Side-chain changes in a minibinder against a DUF5071 protein

The starting design was a 65-residue minibinder, a long loop followed by two helices, set against a DUF5071 domain-containing protein from Bacillales.

Target sequence: MDHLREYLPKDKHDFESVAVLKGLEREKITELIPNLLEWLRDMNWPIAAEIARLLLRYPEEVIPHLWMVLRSGDEIWKYWCLEYLVGELPRIHFLVFKEELERIANQPTRGEELEEVHSAARRVLEFFGTN

Starting design: PSRNRDAAPSEREGRYGRMTREERKAALRFAAPIVRDLLERPDYSEEDREALRILLARIEALIAQ

The predicted pose of the binder on its target:
């Protein structure tokens, strides 16, 4: 919804907005998930790690948007989402991604190889003991 | 990768703050078949299968909202 935009971070240092987001009702925060995921395009942005932790409160709702990232052409975005979200999911939610991570680990695209997405996939698979 | 990207999301033109309820439901509808396919595989424990059924039910409930 357009009026939910007021809750989105105004810049990369807007920790106050992140604090407000942590108190939002589930219905409101889940509408903002795609916009919050944009902050994981570069985990060097100061608020990005706190946003990742916030998103992990809603693992069911994040799954479809993580799939949209995995199907995107933005390999850096894939890398950070694997490291900060998929690798931190509860095991059962991780299973939704296991086959794709195995593909990335063993048969990466050129872009995935260049941006080391295959290395991130291998680390996640090793953490869950499924490699 | 560690390179700094272009402008932060709040500084970029475009879609920031524009996702609709129906777009979110469509994303959930994409995920449900993936979970259903996992349930059909023979190599998960009964504990894992039960957890996958619970996950699927939660996804389907979100779609129904």
């Amino acid at each position: 919804m357009d009026h939910l935009r007021e809750y989105l971070p105004k810049d990369k240092h807007d920790f106050e907005s992140v604090a407000v987001l942590k108190g939002l009702e589930r219905e409101k925060i889940t509408e903002l998930i795609p916009n919050l995921l944009e902050w994981l395009r570069d985990m060097n942005w100061p608020i990005a790690a706190e946003i990742a932790r916030l998103l992990l409160r809603y693992p069911e709702e994040v799954i479809p948007h993580l799939w949209m990232v995995l199907r995107s052409g933005d390999e850096i975005w894939k890398y950070w989402c694997l490291e900060y979200l998929v690798g931190e999911l509860p095991r059962i939610h991780f299973l939704v991604f296991k086959e794709e991570l195995e593909r990335i680990a063993n048969q990466p695209t050129r872009g995935e190889e260049l941006e080391e997405v295959h290395s991130a996939a291998r680390r996640v698979l090793e953490f869950f003991g499924t490699n | 990768p560690s390179r700094n990207r272009d402008a932060a999301p709040s500084e970029r033109e475009g879609r920031y703050g524009r996702m609709t309820r129906e777009e979110r439901k469509a994303a959930l509808r994409f995920a449900a078949p993936i979970v259903r396919d996992l349930l059909e595989r023979p190599d998960y424990s009964e504990e894992d299968r039960e957890a996958l059924r619970i996950l699927l039910a939660r996804i389907e409930a979100l779609i129904a909202q």

The binder's loop lay across the target's Trp39 and Trp45. Its first helix covered target Pro64 and Trp67, and its second ran past target Ile63, Ile92 and Glu60. All structures and changes in binding described here were computed, and none was measured. Each mutant was compared with the parent sequence, meaning the best design up to that point.

In the mutant with valine in place of Pro9 and tyrosine in place of Arg18, predicted recognition of the target was poorer. The proline had rested against target Glu38, Trp39 and Trp45, whereas valine found no lasting contact, and the tyrosine only grazed target Asn35. Binder Ser10 also lost its hydrogen bond to the backbone of target Lys10. Proline's rigid ring may have held this loop on the tryptophans.

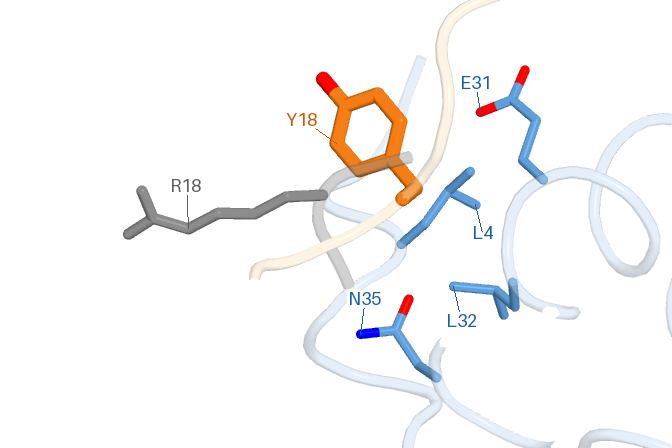
Tyrosine (orange) in place of Arg18 (gray, overlaid on the new pose), with target Leu4, Glu31, Leu32 and Asn35 in blue. Only one of the repeated predictions is pictured each time, with dashes for its possible hydrogen bonds; only those that persist from model to model count as bonds in the text.

A binder with phenylalanine in place of Pro1, histidine in place of Arg5, and asparagine in place of both Arg24 and Leu55 was a far weaker predicted hit than the parent sequence. Binder Arg5 had formed a salt bridge with target Asp74, and Leu55 had packed against target Ile63 and His93. The mutant could not be placed reliably, so blame could not be assigned.

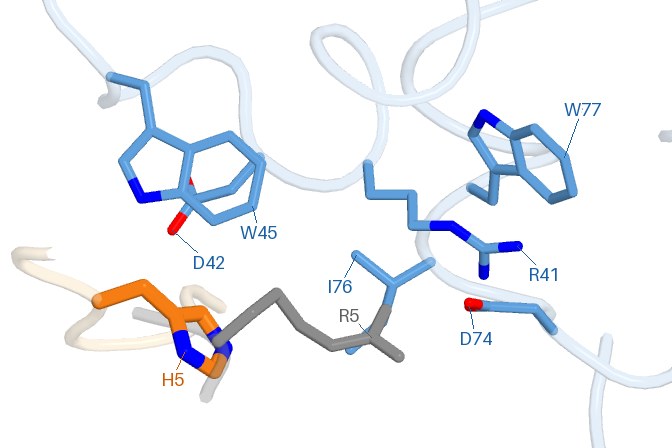
Histidine in place of Arg5, overlaid on the earlier pose near target Asp42, Trp45 and Asp74.

With threonine in place of Ala8 and leucine in place of Ala51, the computed interaction was greatly reinforced. Threonine kept alanine's contacts with target Trp39 and Trp45 and also reached target Lys12. Leucine extended from target Ile92 to Arg91 and Leu95. Either larger side chain could have covered surface that alanine left exposed. This mutant became the parent sequence.

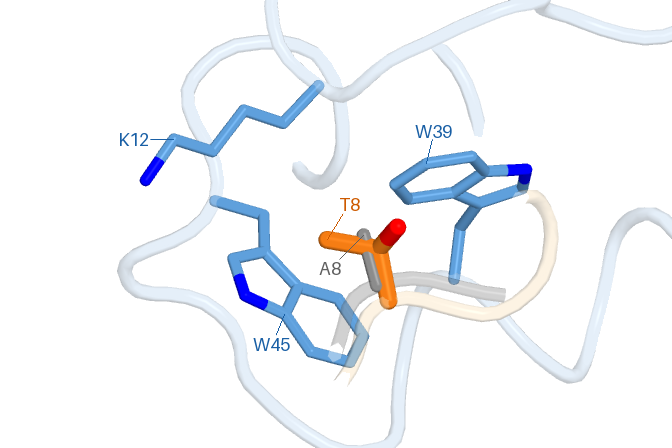
Threonine in place of Ala8, beside target Lys12, Trp39 and Trp45.

With histidine in place of Arg18, recognition was predicted to be better. Arginine had only brushed target Asn35, but histidine settled against target Asp2, Leu4 and Glu31, and binder Met19 gained a backbone hydrogen bond with that glutamate. A compact, polar ring seemed to suit this partly acidic, partly hydrophobic patch. The change was kept.

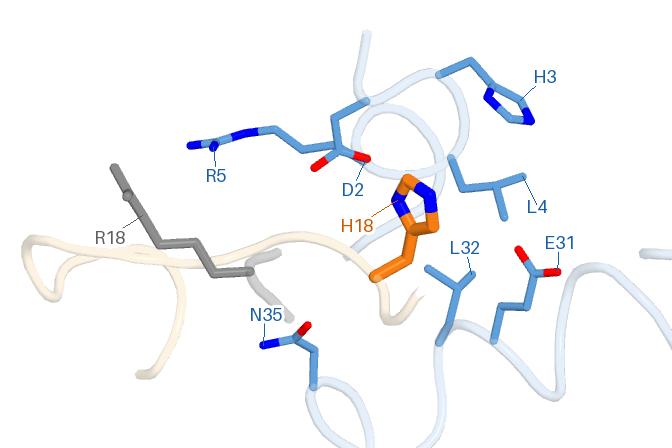
Histidine in place of Arg18, the old binder overlaid, near target Asp2, Leu4 and Glu31.

A binder with asparagine in place of Asp6 and serine in place of Ala27 was a comparable hit to the parent sequence in the prediction. Asparagine skimmed target Trp45, where aspartate had made no stable contact, and serine sat on target Pro64 as alanine had. The parent sequence stayed.

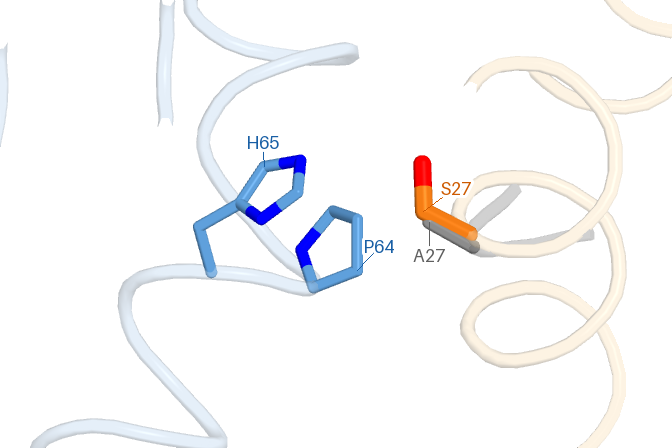
Serine in place of Ala27, beside target Pro64 and His65.

With lysine in place of Arg5 and methionine in place of Arg41, the modelled interaction was undermined. Binder Arg5 had paired with target Asp74, hydrogen-bonded to target Arg41 and Asp42, and packed against target Trp45 and Ile76. Lysine held none of this, suggesting that charge alone could not replace arginine's flat, hydrogen-bonding tip. Methionine still touched target Glu99 but could not keep the salt bridge there.

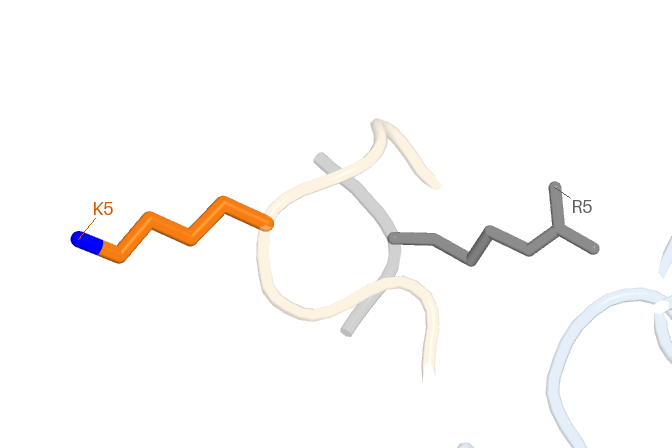
Lysine in place of Arg5, the old binder overlaid, with no target residue near enough to draw.

The next mutant had serine in place of Ala27, glycine in place of Pro33, leucine in place of Ile34 and phenylalanine in place of Tyr44, and its predicted recognition was better. Serine stayed on target Pro64 and leucine on target Trp67, while positions 33 and 44 had little or no contact before or after. These contacts did not explain the gain, though binder His18 newly reached target Leu32, and binder Arg24 hydrogen-bonded to target Thr30. All four changes entered the parent sequence.

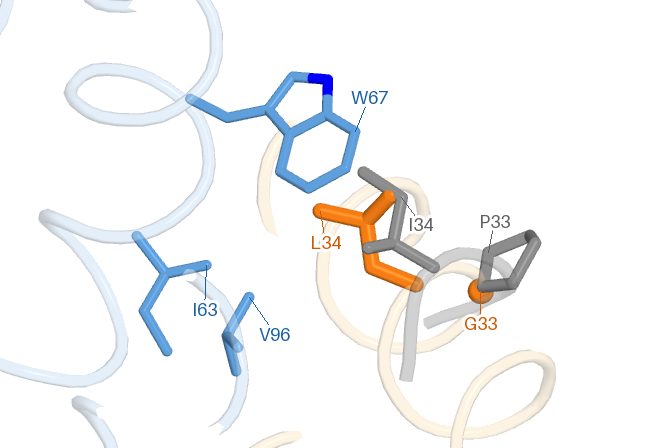
Leucine in place of Ile34 and glycine in place of Pro33, with target Ile63, Trp67 and Val96.

A binder with leucine in place of Ser27 and glycine in place of Ala31 was predicted to be on a par with the parent sequence. Leucine remained on target Pro64, while glycine gave up alanine's packing against target Ile63 and Pro64. Either both changes mattered little or they offset each other, and neither was kept.

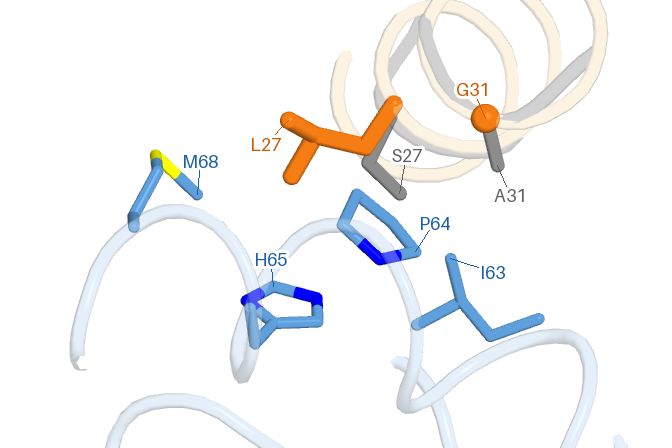
Leucine in place of Ser27 and glycine in place of Ala31, near target Ile63 and Pro64.

With alanine in place of Leu51, the predicted interaction was undisturbed. Alanine kept target Ile92 but lost Arg91 and Leu95. Since undoing the leucine made so little difference, binder Thr8 probably supplied most of their earlier joint gain, although the background had since changed. Leucine remained in the parent sequence.

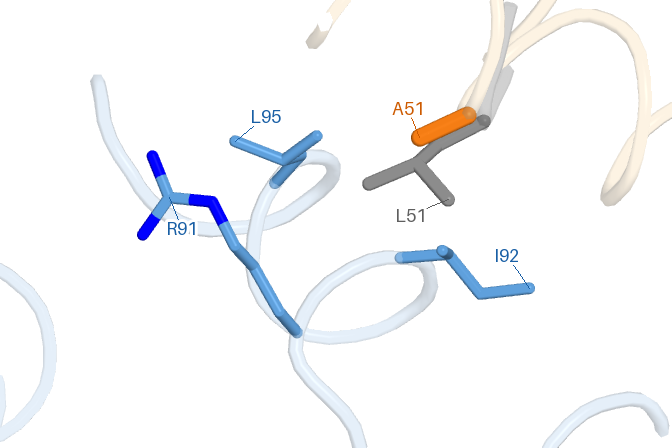
Alanine in place of Leu51, facing target Arg91, Ile92 and Leu95.

In the mutant with leucine in place of Ile54, computed recognition was intact. Both isomers lay against target Ile92, so this hydrophobic contact seemed indifferent to where the side chain branched. Isoleucine was retained.

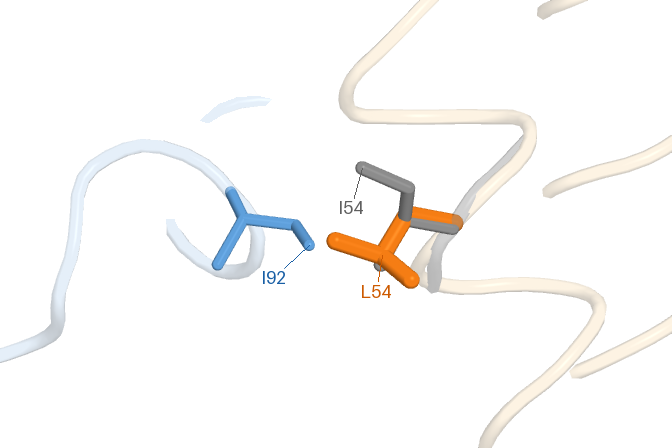
Leucine in place of Ile54, against target Ile92.

A binder with alanine in place of Leu28 and proline in place of Arg58 was a weaker predicted hit. Alanine lost leucine's contact with target Glu61. Proline still touched target Glu60 but lost the salt bridge, and, lacking a backbone amide hydrogen, may have distorted the second helix. Binder Met19 also lost its hydrogen bond with target Glu31.

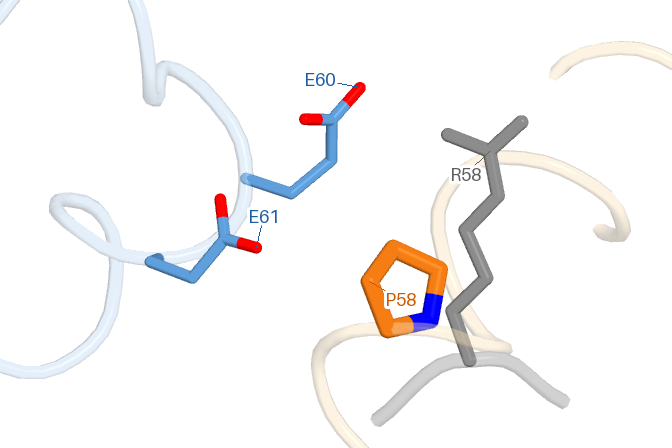
Proline in place of Arg58, the old binder overlaid, near target Glu60 and Glu61.

With tyrosine in place of Phe30, the modelled interaction was essentially unchanged. The ring stayed on target Pro64 but traded packing against target Trp67 for a hydrogen bond to target Arg71, apparently an even exchange. Phenylalanine stayed.

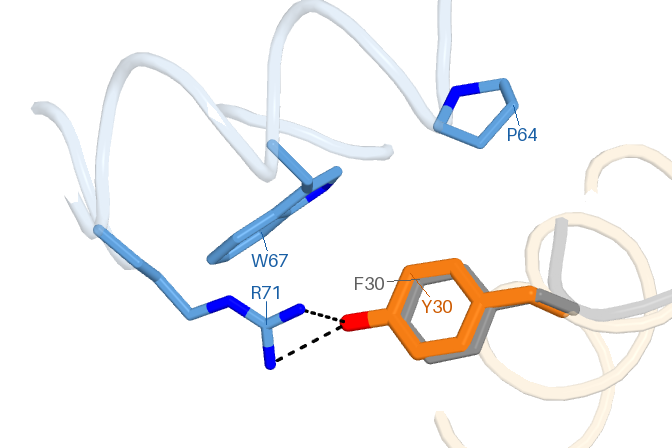
Tyrosine in place of Phe30, among target Pro64, Trp67 and Arg71.

In the mutant with leucine in place of Phe30, phenylalanine in place of Leu34, tyrosine in place of Leu38 and isoleucine in place of Leu62, predicted recognition was poorer. Position 30 let go of target Pro64 and Trp67, and position 62 kept target Glu60 but lost Arg26 and Glu61. The new rings added contact with target Arg71 and a hydrogen bond to the backbone of target Val96, which apparently did not compensate.

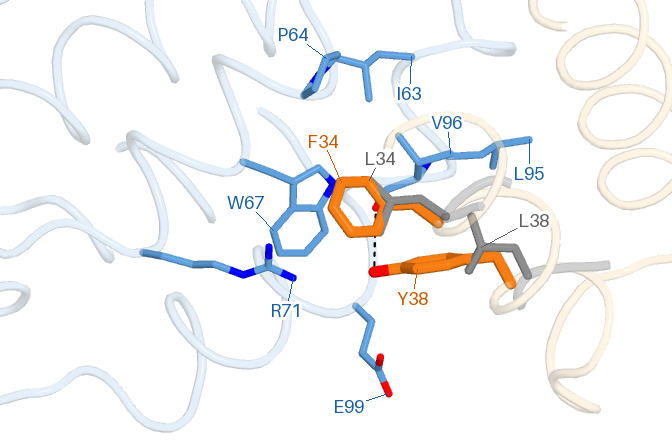
Tyrosine in place of Leu38 and phenylalanine in place of Leu34, near target Trp67, Arg71 and Val96.

A binder with isoleucine in place of Arg41 and tyrosine in place of Leu52 was a far weaker hit than the parent sequence in the prediction. Isoleucine lost the salt bridge to target Glu99. Tyrosine kept leucine's packing on target Leu95 and added a hydrogen bond to its backbone, but its bulk may have shifted the helices, since binder Arg21 and Arg24 both left target Glu27.

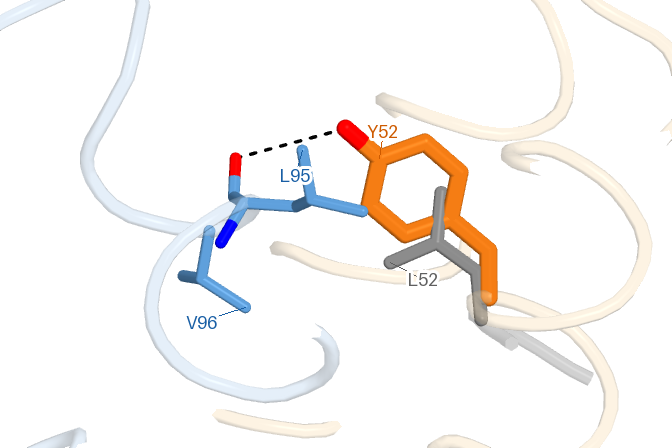
Tyrosine in place of Leu52, beside target Leu95 and Val96.

With tyrosine in place of Arg41, the predicted interaction was undisturbed, although the salt bridge to target Glu99 dwindled to a glancing contact. That bridge therefore looked dispensable, which pointed to Lys5 and Tyr52 as the likelier causes of the earlier losses, though neither was tested alone. The parent sequence kept its arginine.

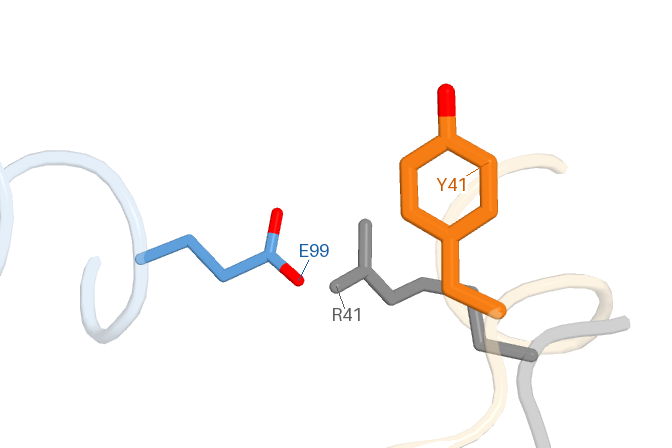
Tyrosine in place of Arg41, near target Glu99.

With glutamine in place of Pro9 and tryptophan in place of Leu55, computed recognition was far poorer. Glutamine, like valine, left the target's tryptophans, and binder Thr8 came away too. The new tryptophan reached target Glu60 and Val96 but lost Ile92, and the binder shifted its pose. Its ring may have been too large for leucine's place between target Ile63 and His93.

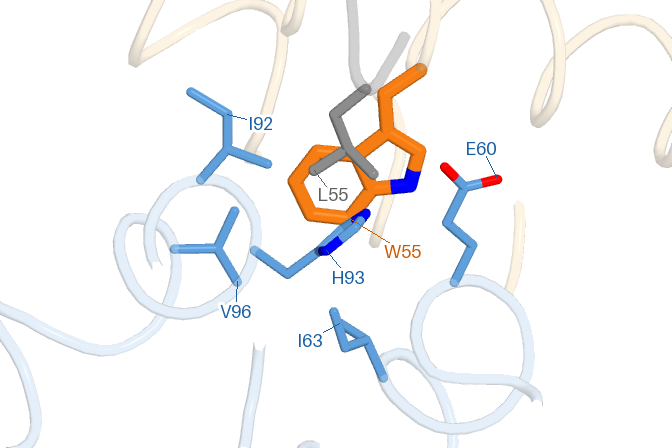
Tryptophan in place of Leu55, among target Glu60, Ile63, Ile92, His93 and Val96.

A binder with tryptophan in place of Thr8, leucine in place of Arg15, aspartate in place of Gly17 and histidine in place of Leu28 was a comparable predicted hit. Tryptophan kept threonine's contacts and added target Asp11, leucine met target Glu38, and aspartate paired with target Arg5. Perhaps offsetting this, histidine loosened from target Glu61, and binder Arg12 lost its salt bridge with target Glu38. These changes were not kept.

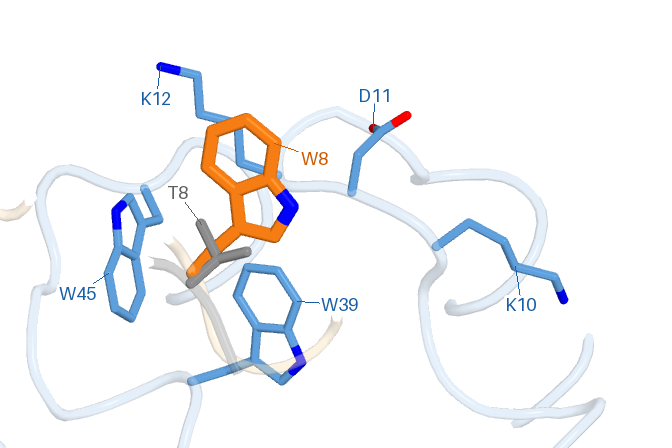
Tryptophan in place of Thr8, near target Asp11, Lys12, Trp39 and Trp45.

The best design overall carried Thr8, His18, Ser27, Gly33, Leu34, Phe44 and Leu51. It was predicted to bind far better than the starting design, through a confidently modelled interface.

Final design: PSRNRDATPSEREGRYGHMTREERKASLRFAAGLVRDLLERPDFSEEDRELLRILLARIEALIAQ

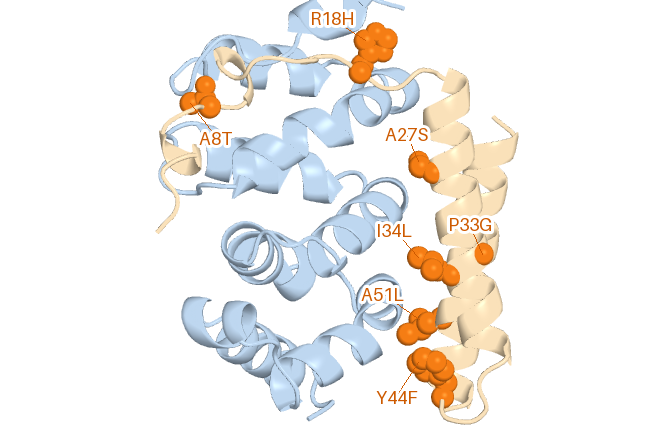
The final complex, with the target pale blue, the binder pale orange and the changed side chains as orange spheres.

Taken together, the predictions favored a loop held closely against the target, with arginine at binder position 5 for target Asp74, proline at 9 on target Trp39 and Trp45, and something larger than alanine at 8 to reach target Lys12. Histidine at 18, near target Asp2 and Leu4, was the only gain traced to a single change. On the helices they favored an aromatic ring at 30 over target Pro64, leucines at 52 and 55 against target Leu95 and Ile63, and arginine at 58 opposite target Glu60. Binder positions 27, 41, 51 and 54 tolerated the alternatives in at least one mutant each.

The predictions argued against replacing binder Arg5 or Pro9, putting proline at 58, or placing large rings at 52 or 55, though each warning came from combined changes. Added contacts alone were no assurance of better predicted binding.